Scientist: The target is an HPt domain-containing protein from Parapedobacter: MSNINFEQANMDYLVDLSGGNTQLIKEILQLFVKQTPPDMELLATYIQQEDWENVYRQAHHIKPTLAYVGANGMREELQVIESIAKNRQGLDSITEKFNALLPRLETLYGELNAYLRTID

The starting nanobody is: EVQLVESGGGVVQPGGSLRLSCAASGLLFFFYNLYWYRQAAGIERELIASISYRGNTNYVDSVKGRFTISRDNSENTMYLQMNSLRAEDTGLYYCAAGYPVVRSPGERKPVYWGQGTLVTVSS

Backbone model:
């Protein structure tokens, strides 16, 4: 099997946190893959509605889940979105910044699913 | 790799019906706004129907009441039901997908396109 070429994910934190427990890693990743798409969909809806209070709250909610899978670039962009919404400064950039996360999320999902197959 | 593949085109008489499908792969389908575009010979491609990631639909006046756009997120497939077809509906029909948040109601910025399926309406 080829090595997984991680562009978005980094499994070091989760492997370290779990003590290498593959069943625990598997459960955490399956929960992440299940829950993150609806969380991101809700964020998109709040941005479209210009509901900046809930944009701020939702971006804040998603950030730590990305940290568990080591998606630090995506987490940093969510921090930028959160700050834009909280401060109401730079609002015209938020659409492009959010939309740019979608291909990265798609890549992240591919990487996590490939990783899950290696620990079965 | 993202792929959008149209099917269901063909030859039909005026007043007839066709149902187009757009099967999608390689993307988180439920996140995308989806579009049907039409291109008649010698004319620029025109948007004819859209359905947002939330399911909100819009149509141009020339197809309102005759065409119905829908999506099935469980099958990663979008549809266009075309009824009461007219000769001016003849053309290549493309599905397209764009990011969920748009800067203004009129902004249409598809990022993925299908190859098109031909619809011919002739007596």
């Amino acid at each position: 099997m080829s090595n997984i070429n991680f562009e978005q994910a980094n499994m070091d934190y989760l492997v370290d946190l779990s003590g290498g427990n593959t069943q625990l890693i598997k459960e955490i990743l399956q929960l992440f893959v299940k829950q993150t798409p609806p969380d991101m969909e809700l964020l998109a809806t709040y941005i479209q509605q210009e509901d900046w209070e809930n944009v701020y709250r939702q971006a804040h909610h998603i950030k730590p889940t990305l940290a568990y899978v080591g998606a630090n670039g995506m987490r940093e962009e969510l921090q930028v979105i959160e700050s834009i919404a909280k401060n109401r400064q730079g609002l015209d950039s938020i659409t492009e910044k959010f939309n740019a996360l979608l291909p990265r999320l798609e890549t992240l999902y591919g990487e996590l699913n490939a990783y899950l197959r290696t620990i079965d | 790799e993202v792929q959008l593949v149209e099917s269901g085109g063909g030859v039909v008489q005026p007043g007839g019906s066709l149902r187009l499908s757009c099967a999608a792969s390689g993307l988180l389908f439920f996140f995308y706004n989806l579009y049907w575009y039409r291109q008649a010979a010698g004319i620029e491609r025109e948007l004819i129907a859209s359905i947002s990631y939330r399911g909100n639909t819009n149509y141009v006046d020339s197809v309102k009441g005759r065409f119905t756009i829908s999506r099935d997120n469980s099958e990663n497939t979008m549809y266009l039901q075309m009824n009461s077809l007219r000769a001016e509906d003849t053309g290549l029909y493309y599905c397209a997908a764009g990011y969920p948040v748009v800067r203004s109601p009129g902004e249409r910025k598809p990022v993925y396109w299908g190859q098109g399926t031909l619809v011919t309406v002739s007596s």

How does it sit on the target?

Colleague: It has no reliably predicted placement. All structures here are modelled, so every effect on binding is a prediction, not a measurement. Residues are numbered sequentially along each chain, not by an antibody scheme.

Scientist: How does V101→I, in the binder's CDR3, affect the bound state?

Colleague: It is predicted to destabilise it. Isoleucine adds one carbon, but neither version has a dependable pose, so contacts can't explain the loss. V101 stays.

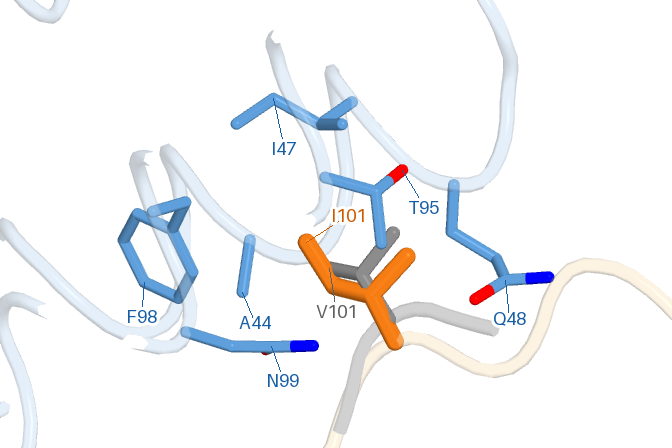
V101→I, with the old side chain gray, the new one orange, and target residues including A44, I47 and F98 blue. Throughout, dashed lines are the polar contacts of just the one model drawn; the text goes by what most predictions agree on, which may be fewer bonds.

Scientist: Are R103→S and Y112→H, together in CDR3, likely to harm binding?

Colleague: Yes, the prediction is that they do. A positive charge goes and an aromatic ring shrinks, but the placement remains uncertain and neither substitution can be blamed alone. The start remains the working design.

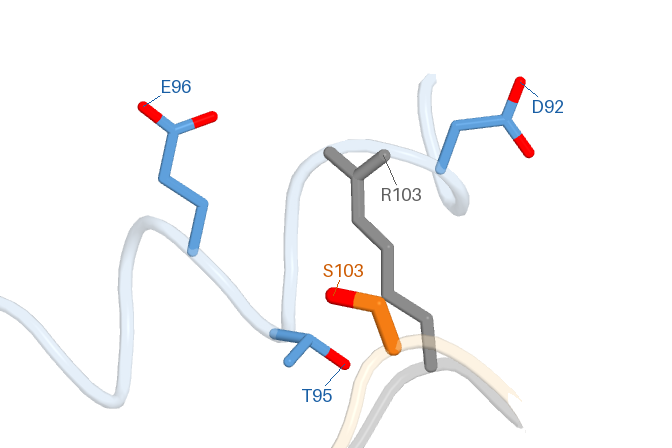
R103→S with target D92, T95 and E96.

Scientist: Could you check whether F31→L in CDR1 gives the target a stronger partner?

Colleague: Yes, a far stronger predicted partner, and it becomes the working design. The nanobody now has a well-defined pose on the target's helices, with L31 against target E41. Leucine may fit where a rigid ring is too bulky.

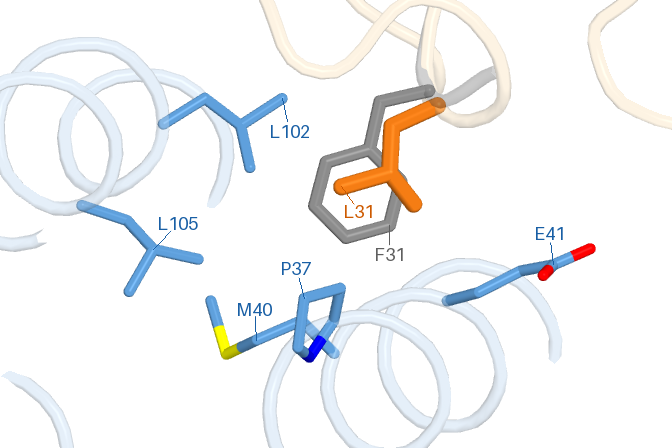
F31→L with target P37, M40, E41 and L102.

Scientist: Does Y53→A in CDR2 bring about stronger binding?

Colleague: No, predicted binding weakens greatly, so Y53 stays. The tyrosine rests on target E41 and A44 and hydrogen-bonds to T45, including its backbone. Alanine has neither ring nor hydroxyl, which probably explains why the pose becomes uncertain.

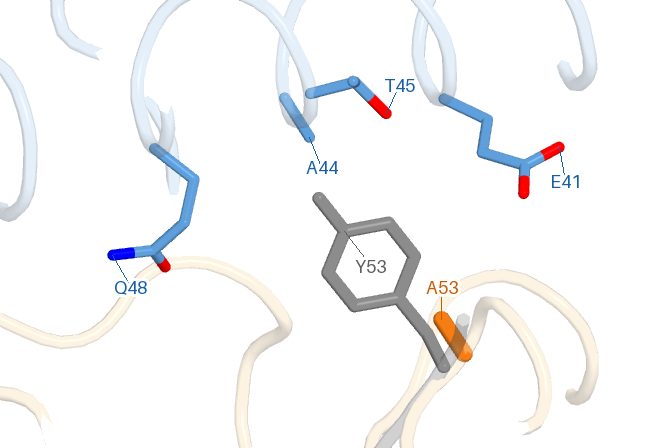
Y53→A with target E41, A44 and T45.

Scientist: Does L27→E in CDR1 weaken or strengthen binding?

Colleague: Neither; the prediction is about steady, and L27 stays. Leucine only grazes target E106, whereas glutamate makes a backbone hydrogen bond to it and meets Y109. Elsewhere, binder R103 gains a salt bridge to target E96 and binder Y32 loses packing, with no clear net benefit.

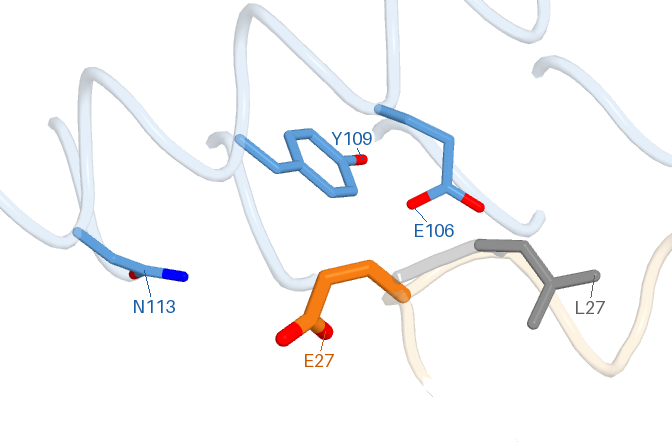
L27→E with target E106, Y109 and N113, the old binder laid onto the new pose.

Scientist: How would you characterise the impact of R54→L in CDR2?

Colleague: The modelled bound state is about as stable, so R54 remains. Arginine packs against and hydrogen-bonds to target T45, while leucine just brushes E41 and T45. That bond seems to contribute little.

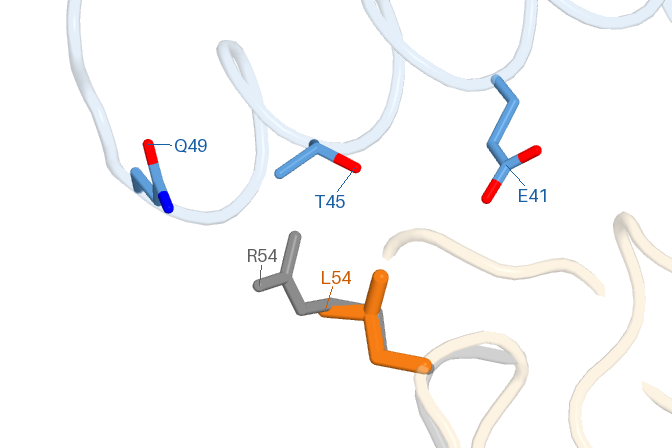
R54→L with target E41, T45 and Q49.

Scientist: Is L28→A in CDR1 likely to be harmful?

Colleague: Yes, it is expected to hurt binding, and L28 stays. Leucine lies against target L105, E106 and Y109, while alanine hardly reaches E106. Binder Y32 also loses its hydrogen bond to E106, so the leucine may help seat the loop.

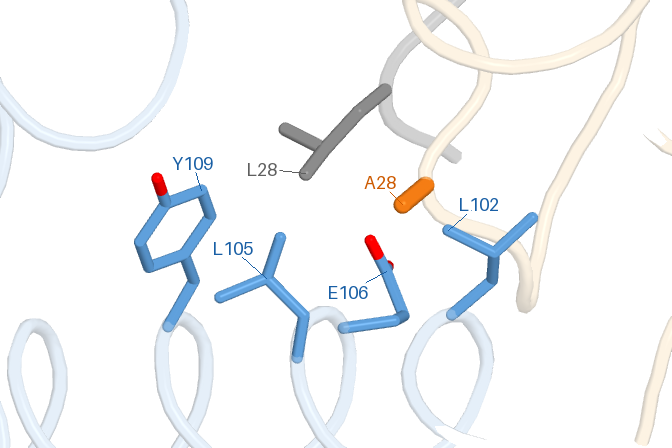
L28→A with target L105, E106 and Y109.

Scientist: Does L27→F make a stronger partner?

Colleague: No, a roughly equivalent one in the prediction, so it isn't kept. Both side chains only skim target E106, leaving the ring little apparent role.

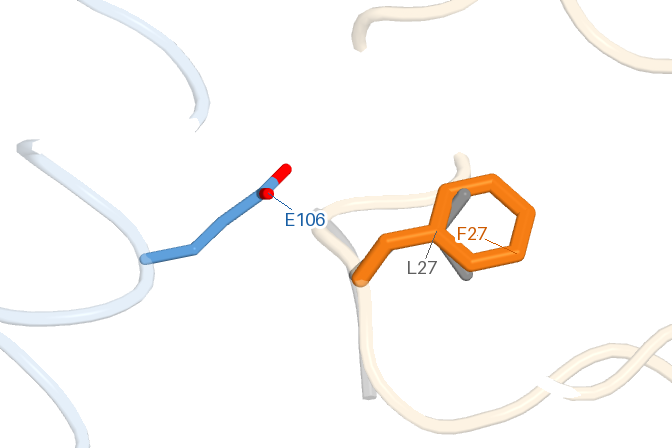
L27→F with target E106.

Scientist: Does stronger binding result from L28→R?

Colleague: No, computed binding weakens, and the working design keeps leucine. Arginine still reaches target E106 and Y109 but loses L105, and binder Y32 again loses its hold on E106. Taken with alanine, this suggests that hydrophobic fit matters more here than a charge complementary to the glutamate.

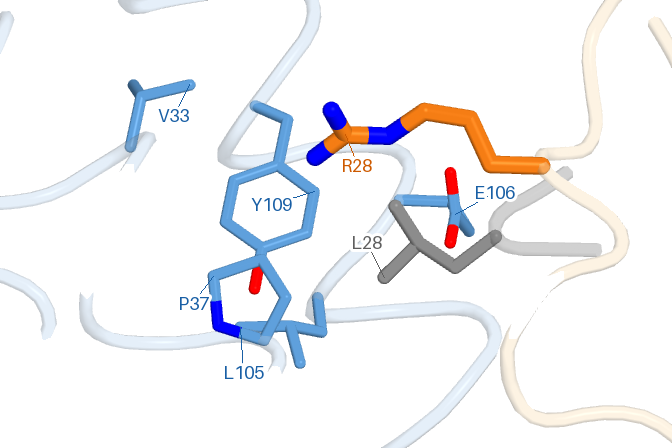
L28→R with target L105, E106 and Y109.

Scientist: Does V101→H weaken or strengthen binding?

Colleague: It weakens predicted binding sharply, so V101 stays. Valine nestles among target A44, I47, T95 and F98, with a backbone hydrogen bond to N99. Histidine leaves no reliable pose, probably being too large and polar for this mostly nonpolar pocket.

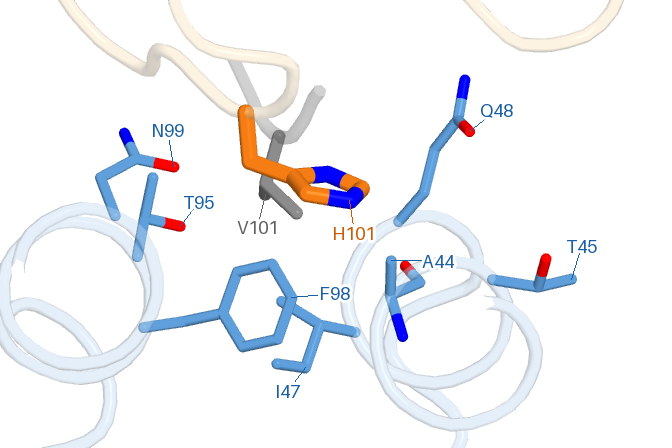
V101→H with target A44, I47, T95, F98 and N99.

Scientist: What does V102→G in CDR3 do to the bound state?

Colleague: It greatly destabilises the modelled complex and is dropped. Valine's contact is a backbone hydrogen bond to target Q48. Glycine could make that too, yet the pose becomes uncertain, so valine may act by restraining the loop.

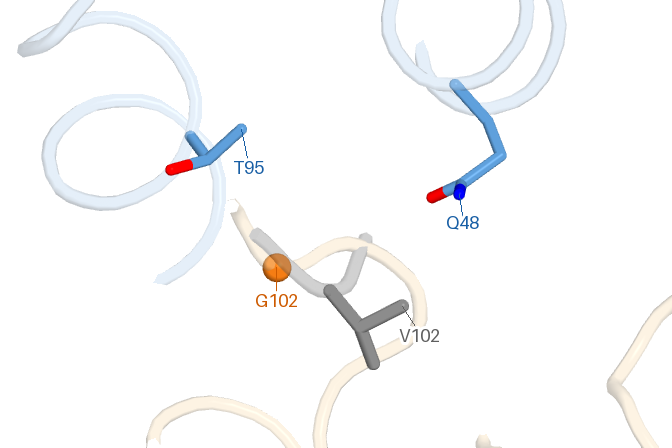
V102→G with target Q48 and T95.

Scientist: Is F30→I in CDR1 likely to harm binding?

Colleague: No, it is predicted to help, and it joins the working design. Phenylalanine contacts target P37 and E41. Isoleucine keeps only P37, but neighbouring binder L31 gains target M40, so the smaller residue may let the loop settle better.

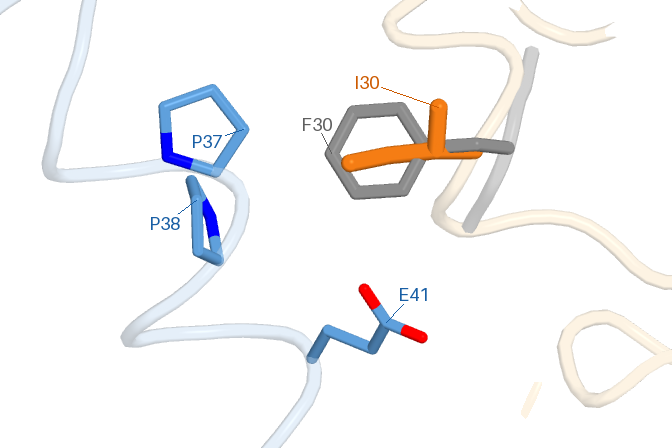
F30→I with target P37, P38 and E41.

Scientist: Do G26→T in CDR1 and R103→E in CDR3 together give the target a stronger partner?

Colleague: Yes, a stronger one by prediction, and both carry forward. Glycine scarcely meets target E106, whereas threonine hydrogen-bonds to it. Binder position 103 rests on target T95 with either charge. Binder V2, L27 and L28 gain packing on target E106, Y109 and P37 respectively, while a few other CDR1 contacts go. Neither substitution can be credited alone.

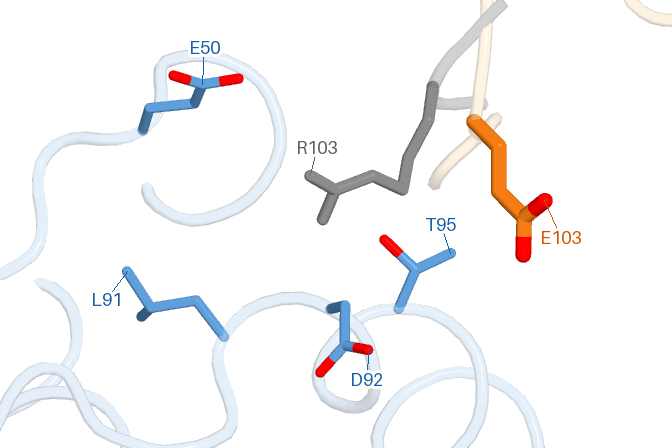
R103→E with target E50, L91, D92 and T95.

Scientist: Does L31→D bring about stronger binding?

Colleague: No, expected binding falls steeply, and L31 stays. Leucine sits against target M40 and E41, while aspartate gives no dependable placement. It presumably removes hydrophobic contact and puts a negative charge beside that glutamate.

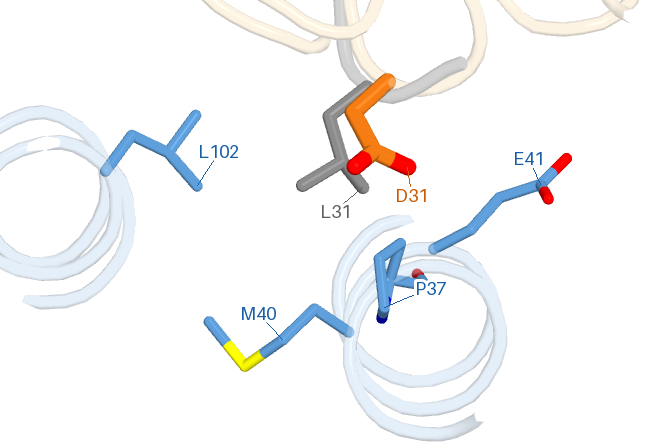
L31→D with target M40 and E41, the variant laid onto the earlier design's pose.

Scientist: Does restoring phenylalanine, L31→F, weaken or strengthen binding?

Colleague: It weakens predicted binding greatly, so leucine remains. The defined pose against target M40 and E41 is lost again. Hydrophobicity alone seems insufficient without a suitable size and shape.

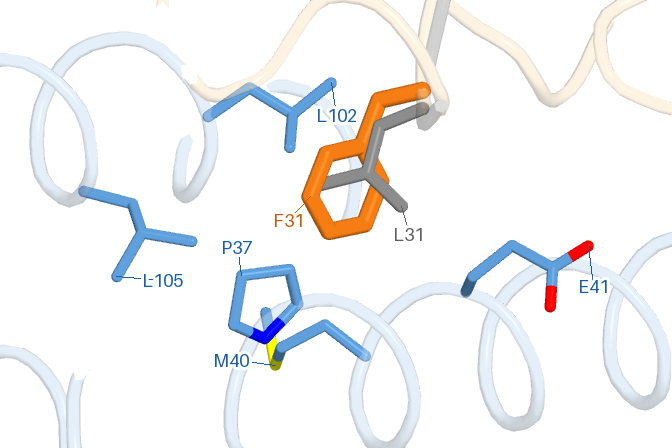
L31→F with target P37, M40, E41 and L102.

Scientist: How would you characterise the impact of V101→T?

Colleague: The bound state is predicted to be destabilised, and valine stays. Threonine keeps valine's contacts, reaches target Q48, and adds hydrogen bonds to N99 and the T95 backbone. Burying a hydroxyl may cost more than those bonds repay. Binder E103 also comes close to the like charge of target E96.

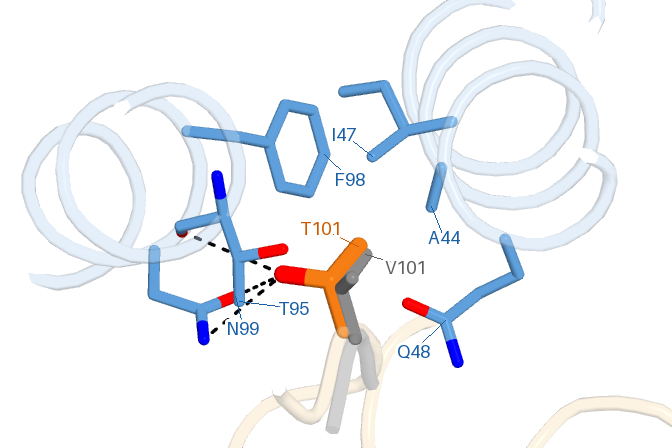
V101→T with target I47, Q48, T95, F98 and N99.

Scientist: Is Y99→R in CDR3 likely to be harmful?

Colleague: Yes, very harmful in the prediction, so Y99 stays. Tyrosine lies across target N99, L102 and P103, and with arginine the placement becomes uncertain. A flexible, charged chain is probably a poor replacement for a ring on that largely nonpolar patch.

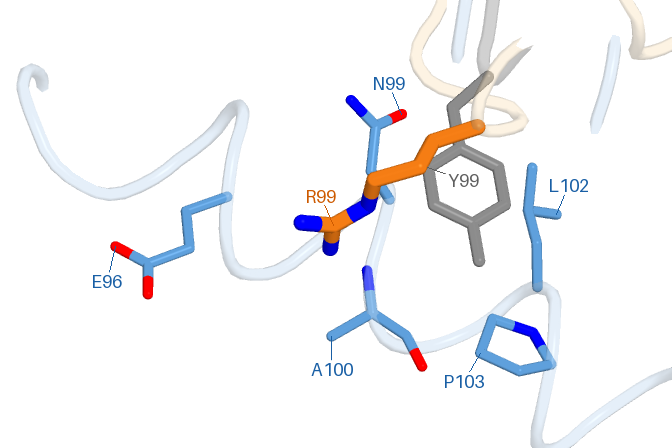
Y99→R with target N99, L102 and P103, the variant laid onto the earlier design's pose.

Scientist: Could you check whether I30→F gives the target a stronger partner?

Colleague: No, a far weaker predicted one, so I30 stays. Both residues contact target P37, P38 and E41, so the contacts don't explain the gap, though it agrees with the earlier preference for isoleucine.

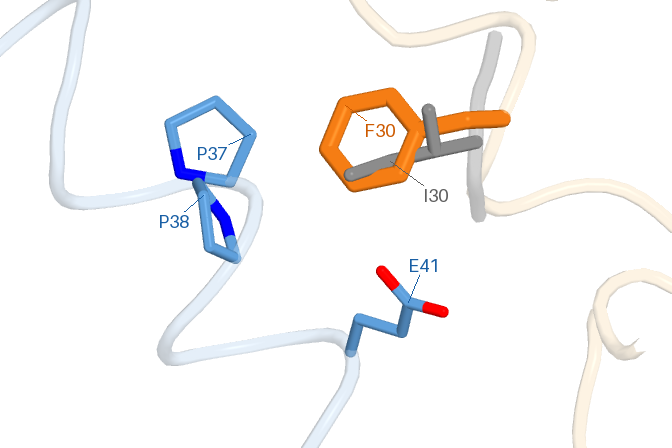
I30→F with target P37, P38 and E41.

Scientist: Which design ranks best overall?

Colleague: The one carrying G26→T, F30→I, F31→L and R103→E, which is predicted to bind far better than the start and has a confidently modelled interface: EVQLVESGGGVVQPGGSLRLSCAASTLLFILYNLYWYRQAAGIERELIASISYRGNTNYVDSVKGRFTISRDNSENTMYLQMNSLRAEDTGLYYCAAGYPVVESPGERKPVYWGQGTLVTVSS

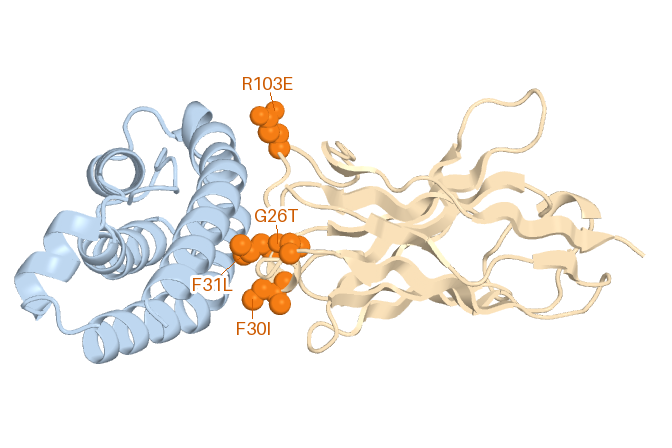
The whole final complex, with the target pale blue, the binder pale orange, and side chains that differ from the start as orange spheres.

Scientist: What does this target want from a binder?

Colleague: The predictions favour closely fitted hydrophobic side chains on its helices. In CDR1, that means leucine at 28 against target L105 and Y109, isoleucine at 30 over P37 and P38, and leucine at 31 against M40 and E41. They favour tyrosine at binder position 53, packing and bonding around target T45, and at 99, covering target L102 and P103. Valine suits binder position 101, in the pocket by target I47 and F98, and 102, where it may steady the loop. Binder T26 and E103 are favoured as a pair, while positions 27 and 54 tolerate the substitutions tried.

On the binder, the predictions argue against phenylalanine at 30 or 31, arginine at 28 or 99, and aspartate at 31. They also disfavour larger or more polar residues at 101, and cutting back the side chains at 28, 53 or 102.